The target is a DUF2288 domain-containing protein from an unclassified Cyanobacterium.

Target sequence, possibly a single domain of the protein: MSDLKTQLQEQIAEIDWKDLIPHAQRDVIIVVHDNLDLIEVANAIALNDTKTIENLISEQLIQKPNTEQLSQWNSQPTTQFQTVIVQPFVLIKNCQ

Starting nanobody, numbered sequentially along the chain: QVQLQESGGGLVQAGGSLRLSCAASGSNILRYSMDWDRQAPGKQRELVATITYDGSTNYADSVKGRFTISRDNAKNTVYLQMNSLKPEDTAVYYCNARFSLGDGTLLEYWGQGTQVTVSS

Predicted starting complex, target first:
Amino acid sequence: MSDLKTQLQEQIAEIDWKDLIPHAQRDVIIVVHDNLDLIEVANAIALNDTKTIENLISEQLIQKPNTEQLSQWNSQPTTQFQTVIVQPFVLIKNCQ
Amino acid sequence: QVQLQESGGGLVQAGGSLRLSCAASGSNILRYSMDWDRQAPGKQRELVATITYDGSTNYADSVKGRFTISRDNAKNTVYLQMNSLKPEDTAVYYCNARFSLGDGTLLEYWGQGTQVTVSS
């Protein structure tokens, strides 16, 4: 169905928060809800599936990092996230 | 899908006031930053005012102190209160909703515009 999903899957990496801080400083991080498949969200964004993206935002299934999350992660900078890049955005999800 | 409908424009004498409304439908605007832009005949569209989802505001220098942007998330509506109007404020005013991160915009919607005419 999508060579794009395969390329996104190959990109997934577990990244420490300390290495994500530059992206947070540029305000490009999208936090993906733990119950969602990171690749499905990344694919929707890469394909500009605005209806899917709109629903994800309205249900708070994707969000910008909030102040409490940033404070917690800054205090524990070795916290790991599954990470994928869909330029210019950096999508992160808690490792399970 | 978010749809935006402006209202409240019209003809007003210099020194007067108008309140523009931008009603959103289709989805709530809770997570969106909202802008008012304007375009006078023969000129480029310019940003007038911004209100972010967290309530922070920013204004063009030409309107600072005279215009106030506000949002009422419960009514899914954004307002522009325009006081001390000048003929230079004559333009079509557009409402815009954006979900943006850094330099990127994930979603963006525009209204159809409402005419404001300020006579001397």
């Amino acid at each position: 169905m999508s060579d794009l999903k395969t390329q996104l899957q190959e990109q997934i990496a577990e990244i420490d928060w300390k290495d994500l801080i530059p992206h947070a400083q540029r305000d490009v991080i999208i936090v993906v809800h733990d119950n969602l498949d990171l690749i499905e969200v990344a694919n929707a964004i890469a394909l500009n599936d605005t209806k899917t993206i709109e629903n994800l935002i309205s249900e708070q299934l994707i969000q910008k990092p909030n102040t409490e999350q940033l404070s917690q992660w800054n205090s524990q900078p070795t916290t790991q996230f599954q990470t994928v890049i869909v330029q210019p955005f950096v999508l992160i999800k808690n490792c399970q | 899908q978010v749809q935006l409908q402006e209202s409240g424009g019209g003809l007003v004498q210099a020194g007067g006031s108008l309140r523009l409304s931008c009603a959103a439908s289709g989805s709530n605007i809770l997570r969106y930053s909202m802008d008012w832009d304007r375009q006078a005949p023969g000129k480029q569209r310019e940003l007038v005012a911004t209100i972010t989802y967290d309530g922070s505001t920013n204004y063009a220098d030409s309107v600072k102190g005279r215009f106030t942007i506000s949002r009422d998330n419960a009514k899914n509506t954004v307002y522009l209160q325009m006081n001390s109007l000048k003929p230079e404020d004559t333009a079509v005013y557009y409402c815009n909703a954006r979900f943006s991160l850094g330099d990127g915009t994930l979603l963006e919607y525009w209204g159809q515009g409402t005419q404001v005419t300020v006579s001397s």

All structures here are models, so every effect on binding is a prediction rather than a measurement.

## Trial 1: Positions 53 and 107

Changing the binder's Tyr53 to His and Leu107 to Ile leaves predicted affinity about level. Tyr53, in CDR2, only grazes the target's Lys64, and histidine finds no lasting contact. In CDR3, Ile107 keeps leucine's contacts with the target's helical Thr50, Ile53 and Glu54 but loses Ile57, suggesting some tolerance for a similar hydrophobic shape. The parent sequence stays unchanged.

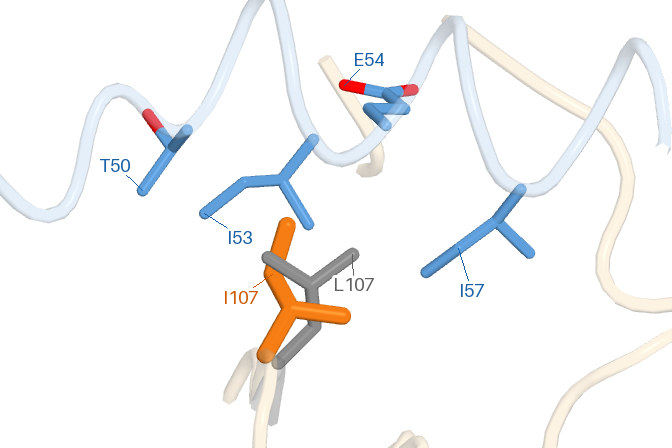
Leu107 to Ile beside the target's Thr50, Ile53, Glu54 and Ile57, with the old side chain gray, the new one orange and target residues blue. The close-ups each come from a single predicted structure, whose polar contacts are dashed; the discussion ignores those that don't recur across predictions.

## Trial 2: Positions 31 and 32

With Arg31 to Pro and Tyr32 to Phe in CDR1, the binder underperforms in silico. Arginine lies against the target's Ile57 and Gln60 and hydrogen bonds to the latter. Proline, short and without a hydrogen bond donor, retains only Ile57. Phe32 also loses tyrosine's faint touch on the target's Glu54. Either could matter, and neither is kept.

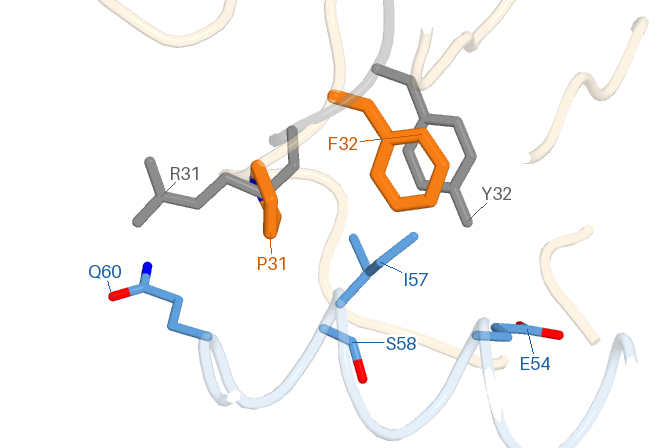
Arg31 to Pro and Tyr32 to Phe near the target's Glu54, Ile57, Ser58 and Gln60.

## Trial 3: Positions 99 and 102

Replacing Phe99 with Tyr and Gly102 with Phe in CDR3 makes the modelled interaction much weaker. In the parent sequence, Phe99 rests on the target's Ile57, while Gly102 hydrogen bonds through its backbone to the target's Asp27. The variant has no reliable placement. A bulky ring at 102 may obstruct that close backbone approach, though this pairing cannot assign blame.

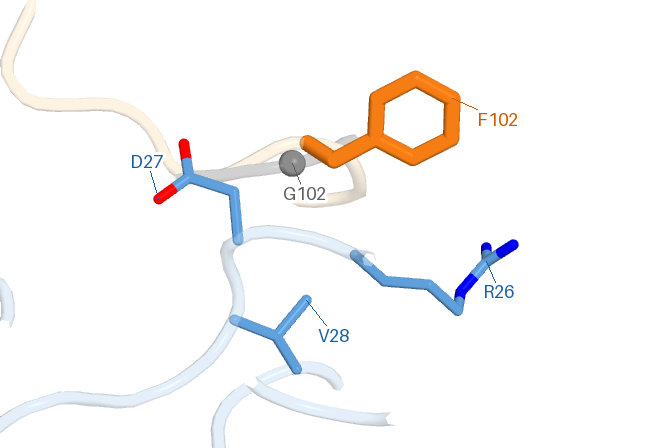
Gly102 to Phe beside the target's Arg26, Asp27 and Val28.

## Trial 4: Positions 106 and 109

Predicted affinity decreases sharply with Leu106 to Phe and Tyr109 to Phe. Leu106 normally nestles among the target's Ile45, Ile53 and Phe89, and Tyr109 hydrogen bonds to the target's Glu54. The variant cannot be positioned with confidence. Plausibly the ring at 106 crowds its hydrophobic site, the missing hydroxyl at 109 costs a polar anchor, or both.

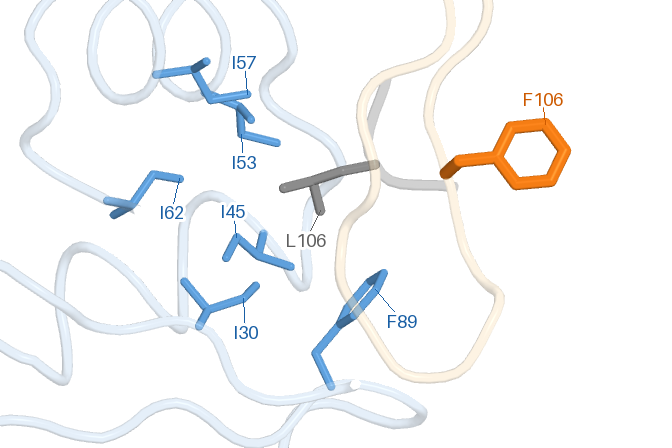
Leu106 to Phe, laid onto the parent's pose, among the target's Ile30, Ile45, Ile53, Ile57, Ile62 and Phe89.

## Trial 5: Positions 99 and 107

The combination of Phe99 to Pro and Leu107 to Gln underperforms badly in silico. Both original side chains cover the target's Ile57, with Leu107 extending along the same helix. No trustworthy pose emerges. Proline may distort CDR3, and polar glutamine is probably a poor cover for isoleucines.

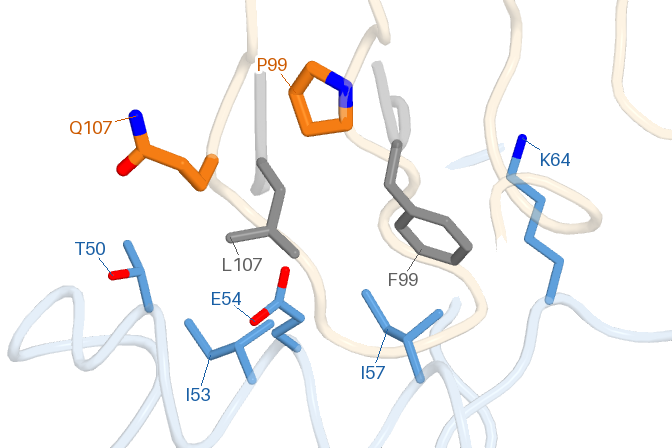
Leu107 to Gln and Phe99 to Pro, laid onto the parent's pose, with the target's Thr50, Ile53, Glu54, Ile57 and Lys64.

## Trial 6: Positions 101 and 106

When Leu101 and Leu106 both change to Phe, the modelled interaction gets far weaker. Leu101 sits against the target's Val28, Ile30, Lys64 and Phe89, sharing that last residue with Leu106. The variant's binding mode is uncertain. Phe106 also appears in trial 4, making it a suspect, but it is never tested alone.

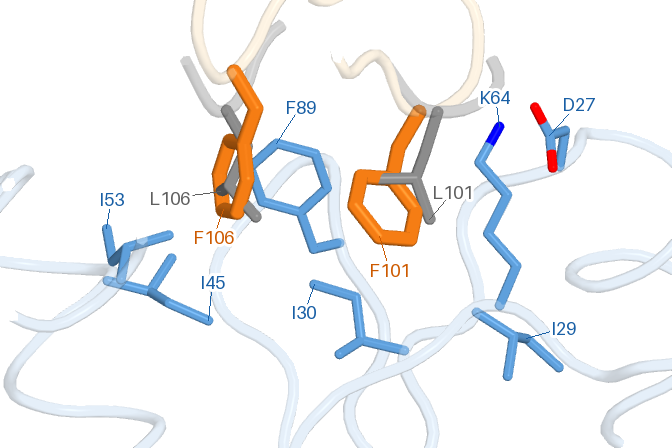
Leu101 to Phe and Leu106 to Phe near the target's Asp27, Ile30, Ile45, Ile53, Lys64 and Phe89.

## Trial 7: Positions 53 and 99

A binder carrying Tyr53 to Ser and Phe99 to Tyr outperforms the parent sequence in silico. Ser53 gives up a marginal contact with the target's Lys64. Tyr99 keeps the target's Ile57 and now reaches Lys64 too, perhaps because a hydroxyl-tipped ring suits the border between greasy and polar surface. The binder's Gln1 also gains a hydrogen bond to the target's Thr50.

Both replacements are carried forward. Since Tyr99 is tolerated here, Phe102 becomes the likelier problem in trial 3.

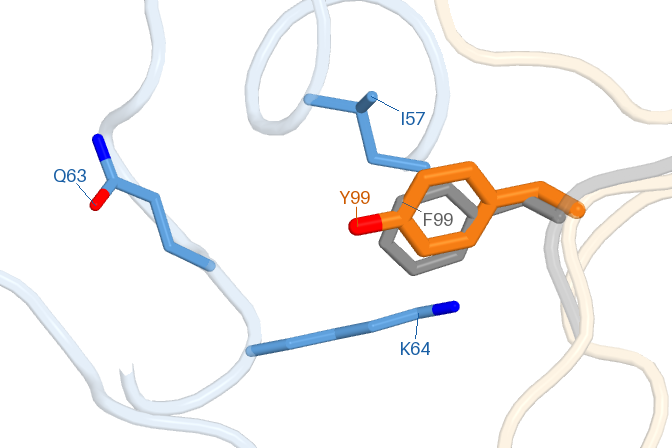
Phe99 to Tyr with the target's Ile57, Gln63 and Lys64.

## Trial 8: Position 102

Gly102 to Asp, on its own, decreases predicted affinity steeply. Glycine's backbone bonds to the backbone of the target's Asp27, whereas the variant finds no dependable pose. Repulsion between the aspartates is possible, but uncharged phenylalanine also accompanied a large drop. A shared explanation is that this spot needs glycine's smallness or flexibility.

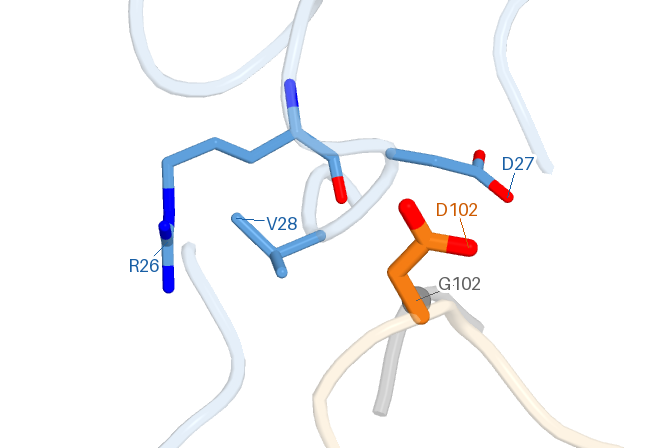
Gly102 to Asp next to the target's Arg26, Asp27 and Val28.

## Trial 9: Positions 107 and 109

The modelled interaction becomes much weaker after Leu107 to His and Tyr109 to Ser, and the binder's placement is unresolved. Histidine is more polar than the leucine that lines the target helix from Thr50 to Ile57, and serine is probably too short to inherit tyrosine's hydrogen bond with the target's Glu54. Both are dropped.

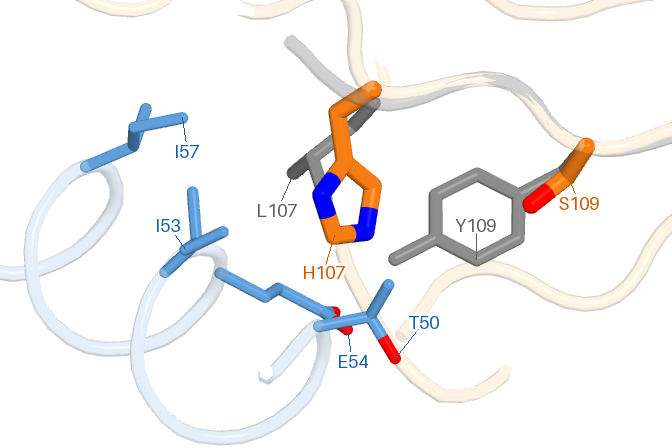
Leu107 to His and Tyr109 to Ser, laid onto the parent's pose, beside the target's Thr50, Ile53, Glu54 and Ile57.

## Trial 10: Position 31

With the single replacement Arg31 to Tyr, predicted affinity increases greatly. Both residues lean against the target's Ile57 and Gln60, so the contact partners alone don't explain the gain. A broad, rigid ring may cover this helix end better than a flexible, charged chain. Tyr31 joins the parent sequence.

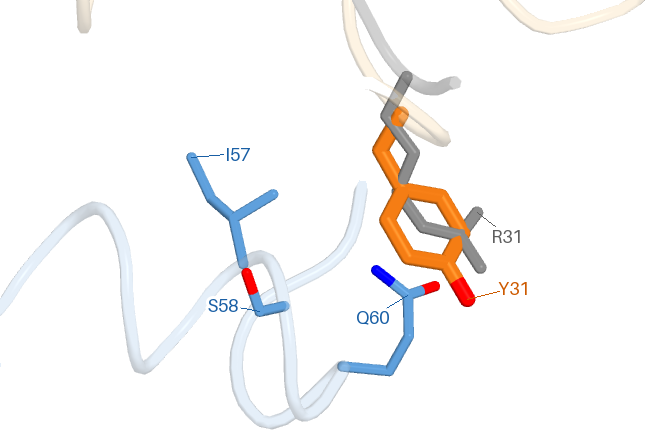
Arg31 to Tyr beside the target's Ile57, Ser58 and Gln60.

## Trial 11: Positions 31 and 99

Changing Tyr31 to Thr and Tyr99 to Val weakens the modelled interaction. Thr31 loses the target's Gln60 and only skims Ile57, while Val99 holds Ile57 but no longer reaches Lys64. Hydrogen bonds from the binder's Ser27 and Ser100 to the target's Ser58 and Lys64, respectively, also disappear, as does Leu106's contact with the target's Ile53. The smaller side chains seem to loosen the wider interface, and both tyrosines stay.

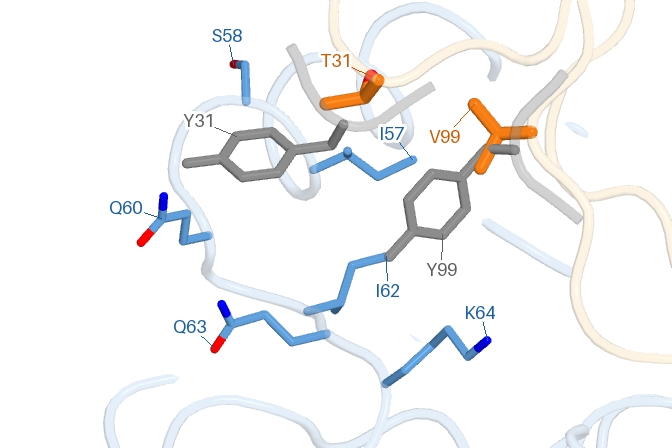
Tyr99 to Val and Tyr31 to Thr with the target's Ile57, Ser58, Gln60 and Lys64.

## Trial 12: Position 32

Tyr32 to Trp underperforms by a wide margin in silico. Tyrosine only brushes the target's Glu54 and Ile57, and tryptophan makes no persistent contact. The larger losses are nearby: the binder's Tyr31 leaves the target's Ile57 and Gln60, and its Ser27 loses the bond to the target's Ser58. In this sequence, the bigger ring appears to displace CDR1.

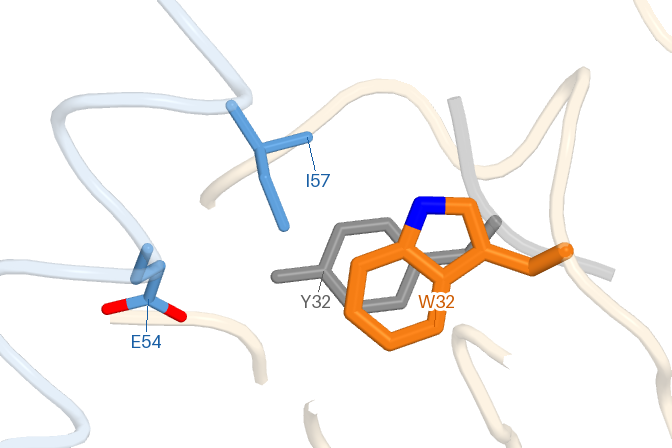
Tyr32 to Trp near the target's Glu54 and Ile57.

## Trial 13: Position 99

Reverting Tyr99 to Phe brings a large decrease in predicted affinity. The ring still meets the target's Ile57, but its contact with Lys64 goes and the binder shifts position. Only the hydroxyl differs, so this isolates its value in the current parent sequence and suggests that Tyr99 contributed in trial 7.

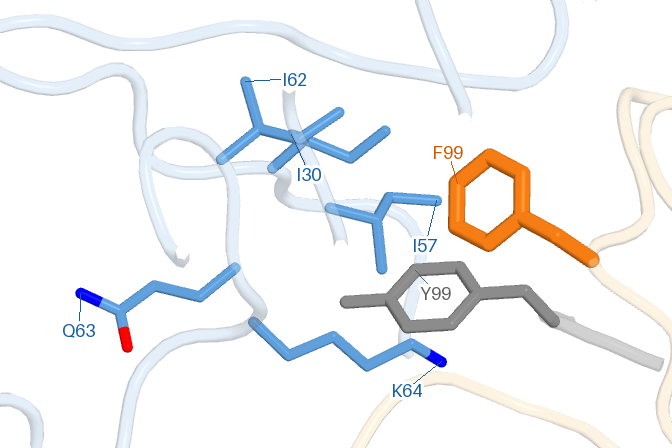
Tyr99 to Phe among the target's Ile30, Ile57, Ile62, Gln63 and Lys64.

## Trial 14: Positions 32 and 98

Pairing Tyr32 to Trp with Arg98 to His leaves the modelled interaction essentially unchanged. Trp32 now keeps tyrosine's light touch on the target's Glu54 and Ile57, and neither residue at CDR3 position 98 steadily engages the target. Compared with trial 12, His98 evidently offsets the tryptophan's cost, perhaps by making room within the binder. The pair is not adopted.

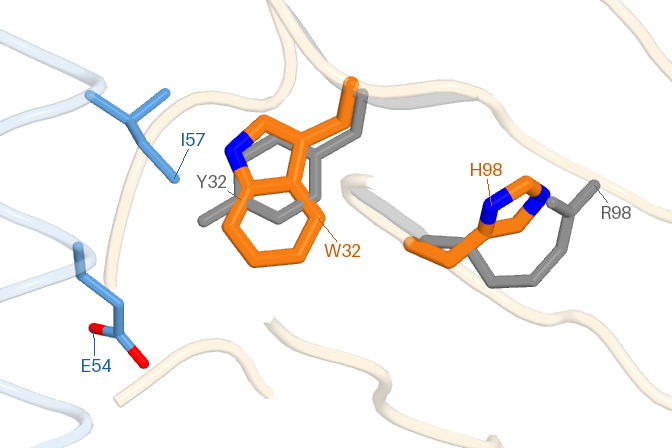
Tyr32 to Trp and Arg98 to His, with the target's Glu54 and Ile57.

## Trial 15: Positions 107 and 109

Predicted affinity decreases substantially with Leu107 to Gly and Tyr109 to Phe. Glycine abandons the target's Thr50, Ile53 and Glu54 and scarcely reaches Ile57. Phe109 still lies against Glu54 but cannot hydrogen bond to it. The binder's Val2, Ser27 and Tyr31 also lose contacts with this helix, and new ones from its Tyr32 and Tyr99 apparently fail to compensate. The parent sequence stands.

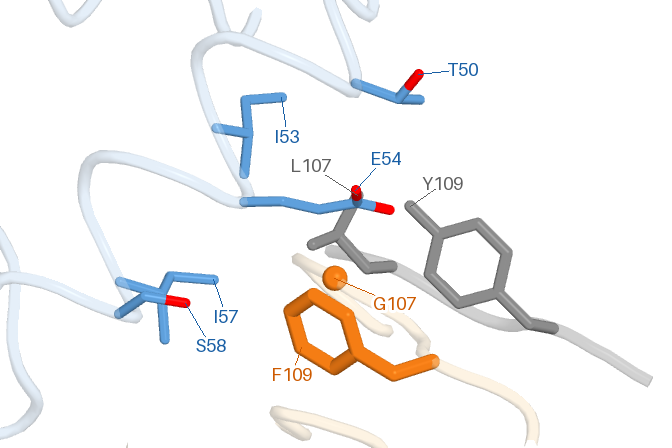
Leu107 to Gly and Tyr109 to Phe along the target's Thr50, Ile53, Glu54, Ile57 and Ser58.

## Trial 16: Positions 98 and 101

The modelled interaction gets stronger with Arg98 to His and Leu101 to Phe. Position 98 again has no stable target contact. Phe101 preserves leucine's contacts with the target's Val28, Ile30, Lys64 and Phe89 and adds Asp27. Nearby, the binder's Gly102 gains a further backbone hydrogen bond to that aspartate, and its Asp103 settles against the target's Pro88.

The ring may fill this site more fully, although His98 could contribute indirectly. Both are carried forward, and Phe101's acceptability here adds to the suspicion of Phe106 in trial 6.

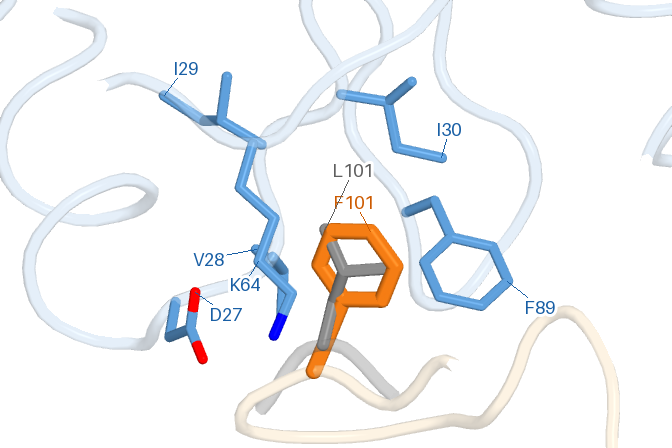
Leu101 to Phe with the target's Asp27, Val28, Ile29, Ile30, Lys64 and Phe89.

## Trial 17: Positions 31 and 103

With Tyr31 to Asn and Asp103 to Gly, the binder underperforms in silico. Asn31 trades ring packing against the target's Ile57, Ser58 and Gln60 for hydrogen bonds to Gln60 and the Ile57 backbone. Gly103 exchanges firm contact with the target's Pro88 for glancing ones there and at Arg26 through Val28. Despite small gains elsewhere, the binder's Tyr99 and Leu106 lose the target's Lys64 and Ile30, respectively. New hydrogen bonds seem insufficient to repay the lost packing, and neither replacement stays.

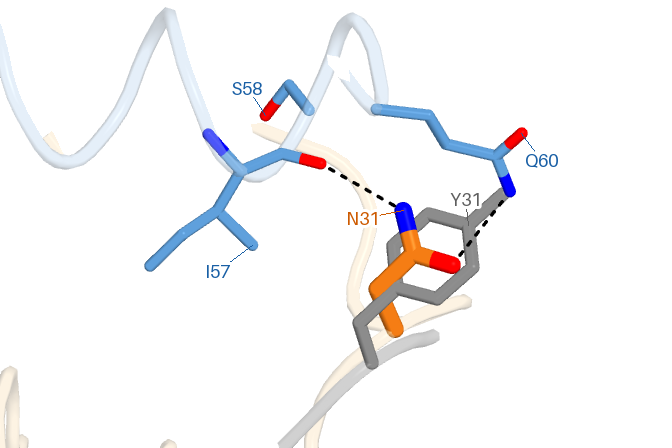
Tyr31 to Asn beside the target's Ile57, Ser58 and Gln60.

## What the target wants

The best design comes from trial 16 and carries Arg31 to Tyr, Tyr53 to Ser, Arg98 to His, Phe99 to Tyr and Leu101 to Phe. It far outperforms the starting nanobody in silico, with a confidently modelled interface.

Final sequence: QVQLQESGGGLVQAGGSLRLSCAASGSNILYYSMDWDRQAPGKQRELVATITSDGSTNYADSVKGRFTISRDNAKNTVYLQMNSLKPEDTAVYYCNAHYSFGDGTLLEYWGQGTQVTVSS

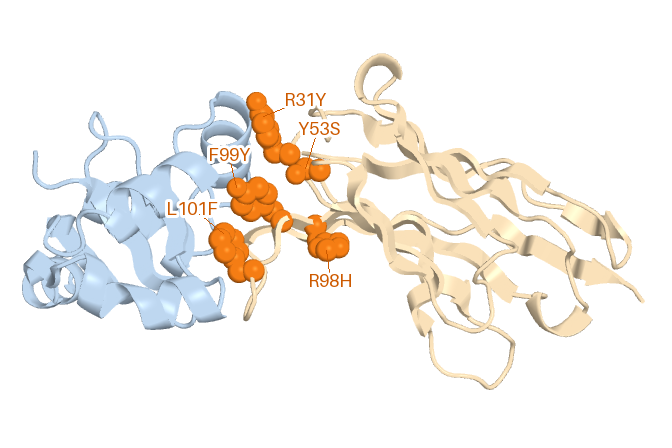
The whole final complex, with the target pale blue, the binder pale orange and side chains that differ from the start as orange spheres.

The predictions favor tyrosines at binder positions 31 and 99, both meeting the target's Ile57, with one extending to Gln60 and the other to Lys64. These preferences are supported by single replacements. Phenylalanine at 101, selected together with His98, covers the target's Val28, Ile30 and Phe89, while Gly102 allows a close backbone approach to its Asp27.

Along the target's main contact helix, the models favor aliphatic side chains at binder positions 106 and 107 and a tyrosine at 109 that hydrogen bonds to Glu54, although this evidence comes from paired replacements. They argue against shrinking 31 or 99, adding a side chain at 102, enlarging 106, making 107 polar or tiny, and placing tryptophan at 32 while Arg98 remains.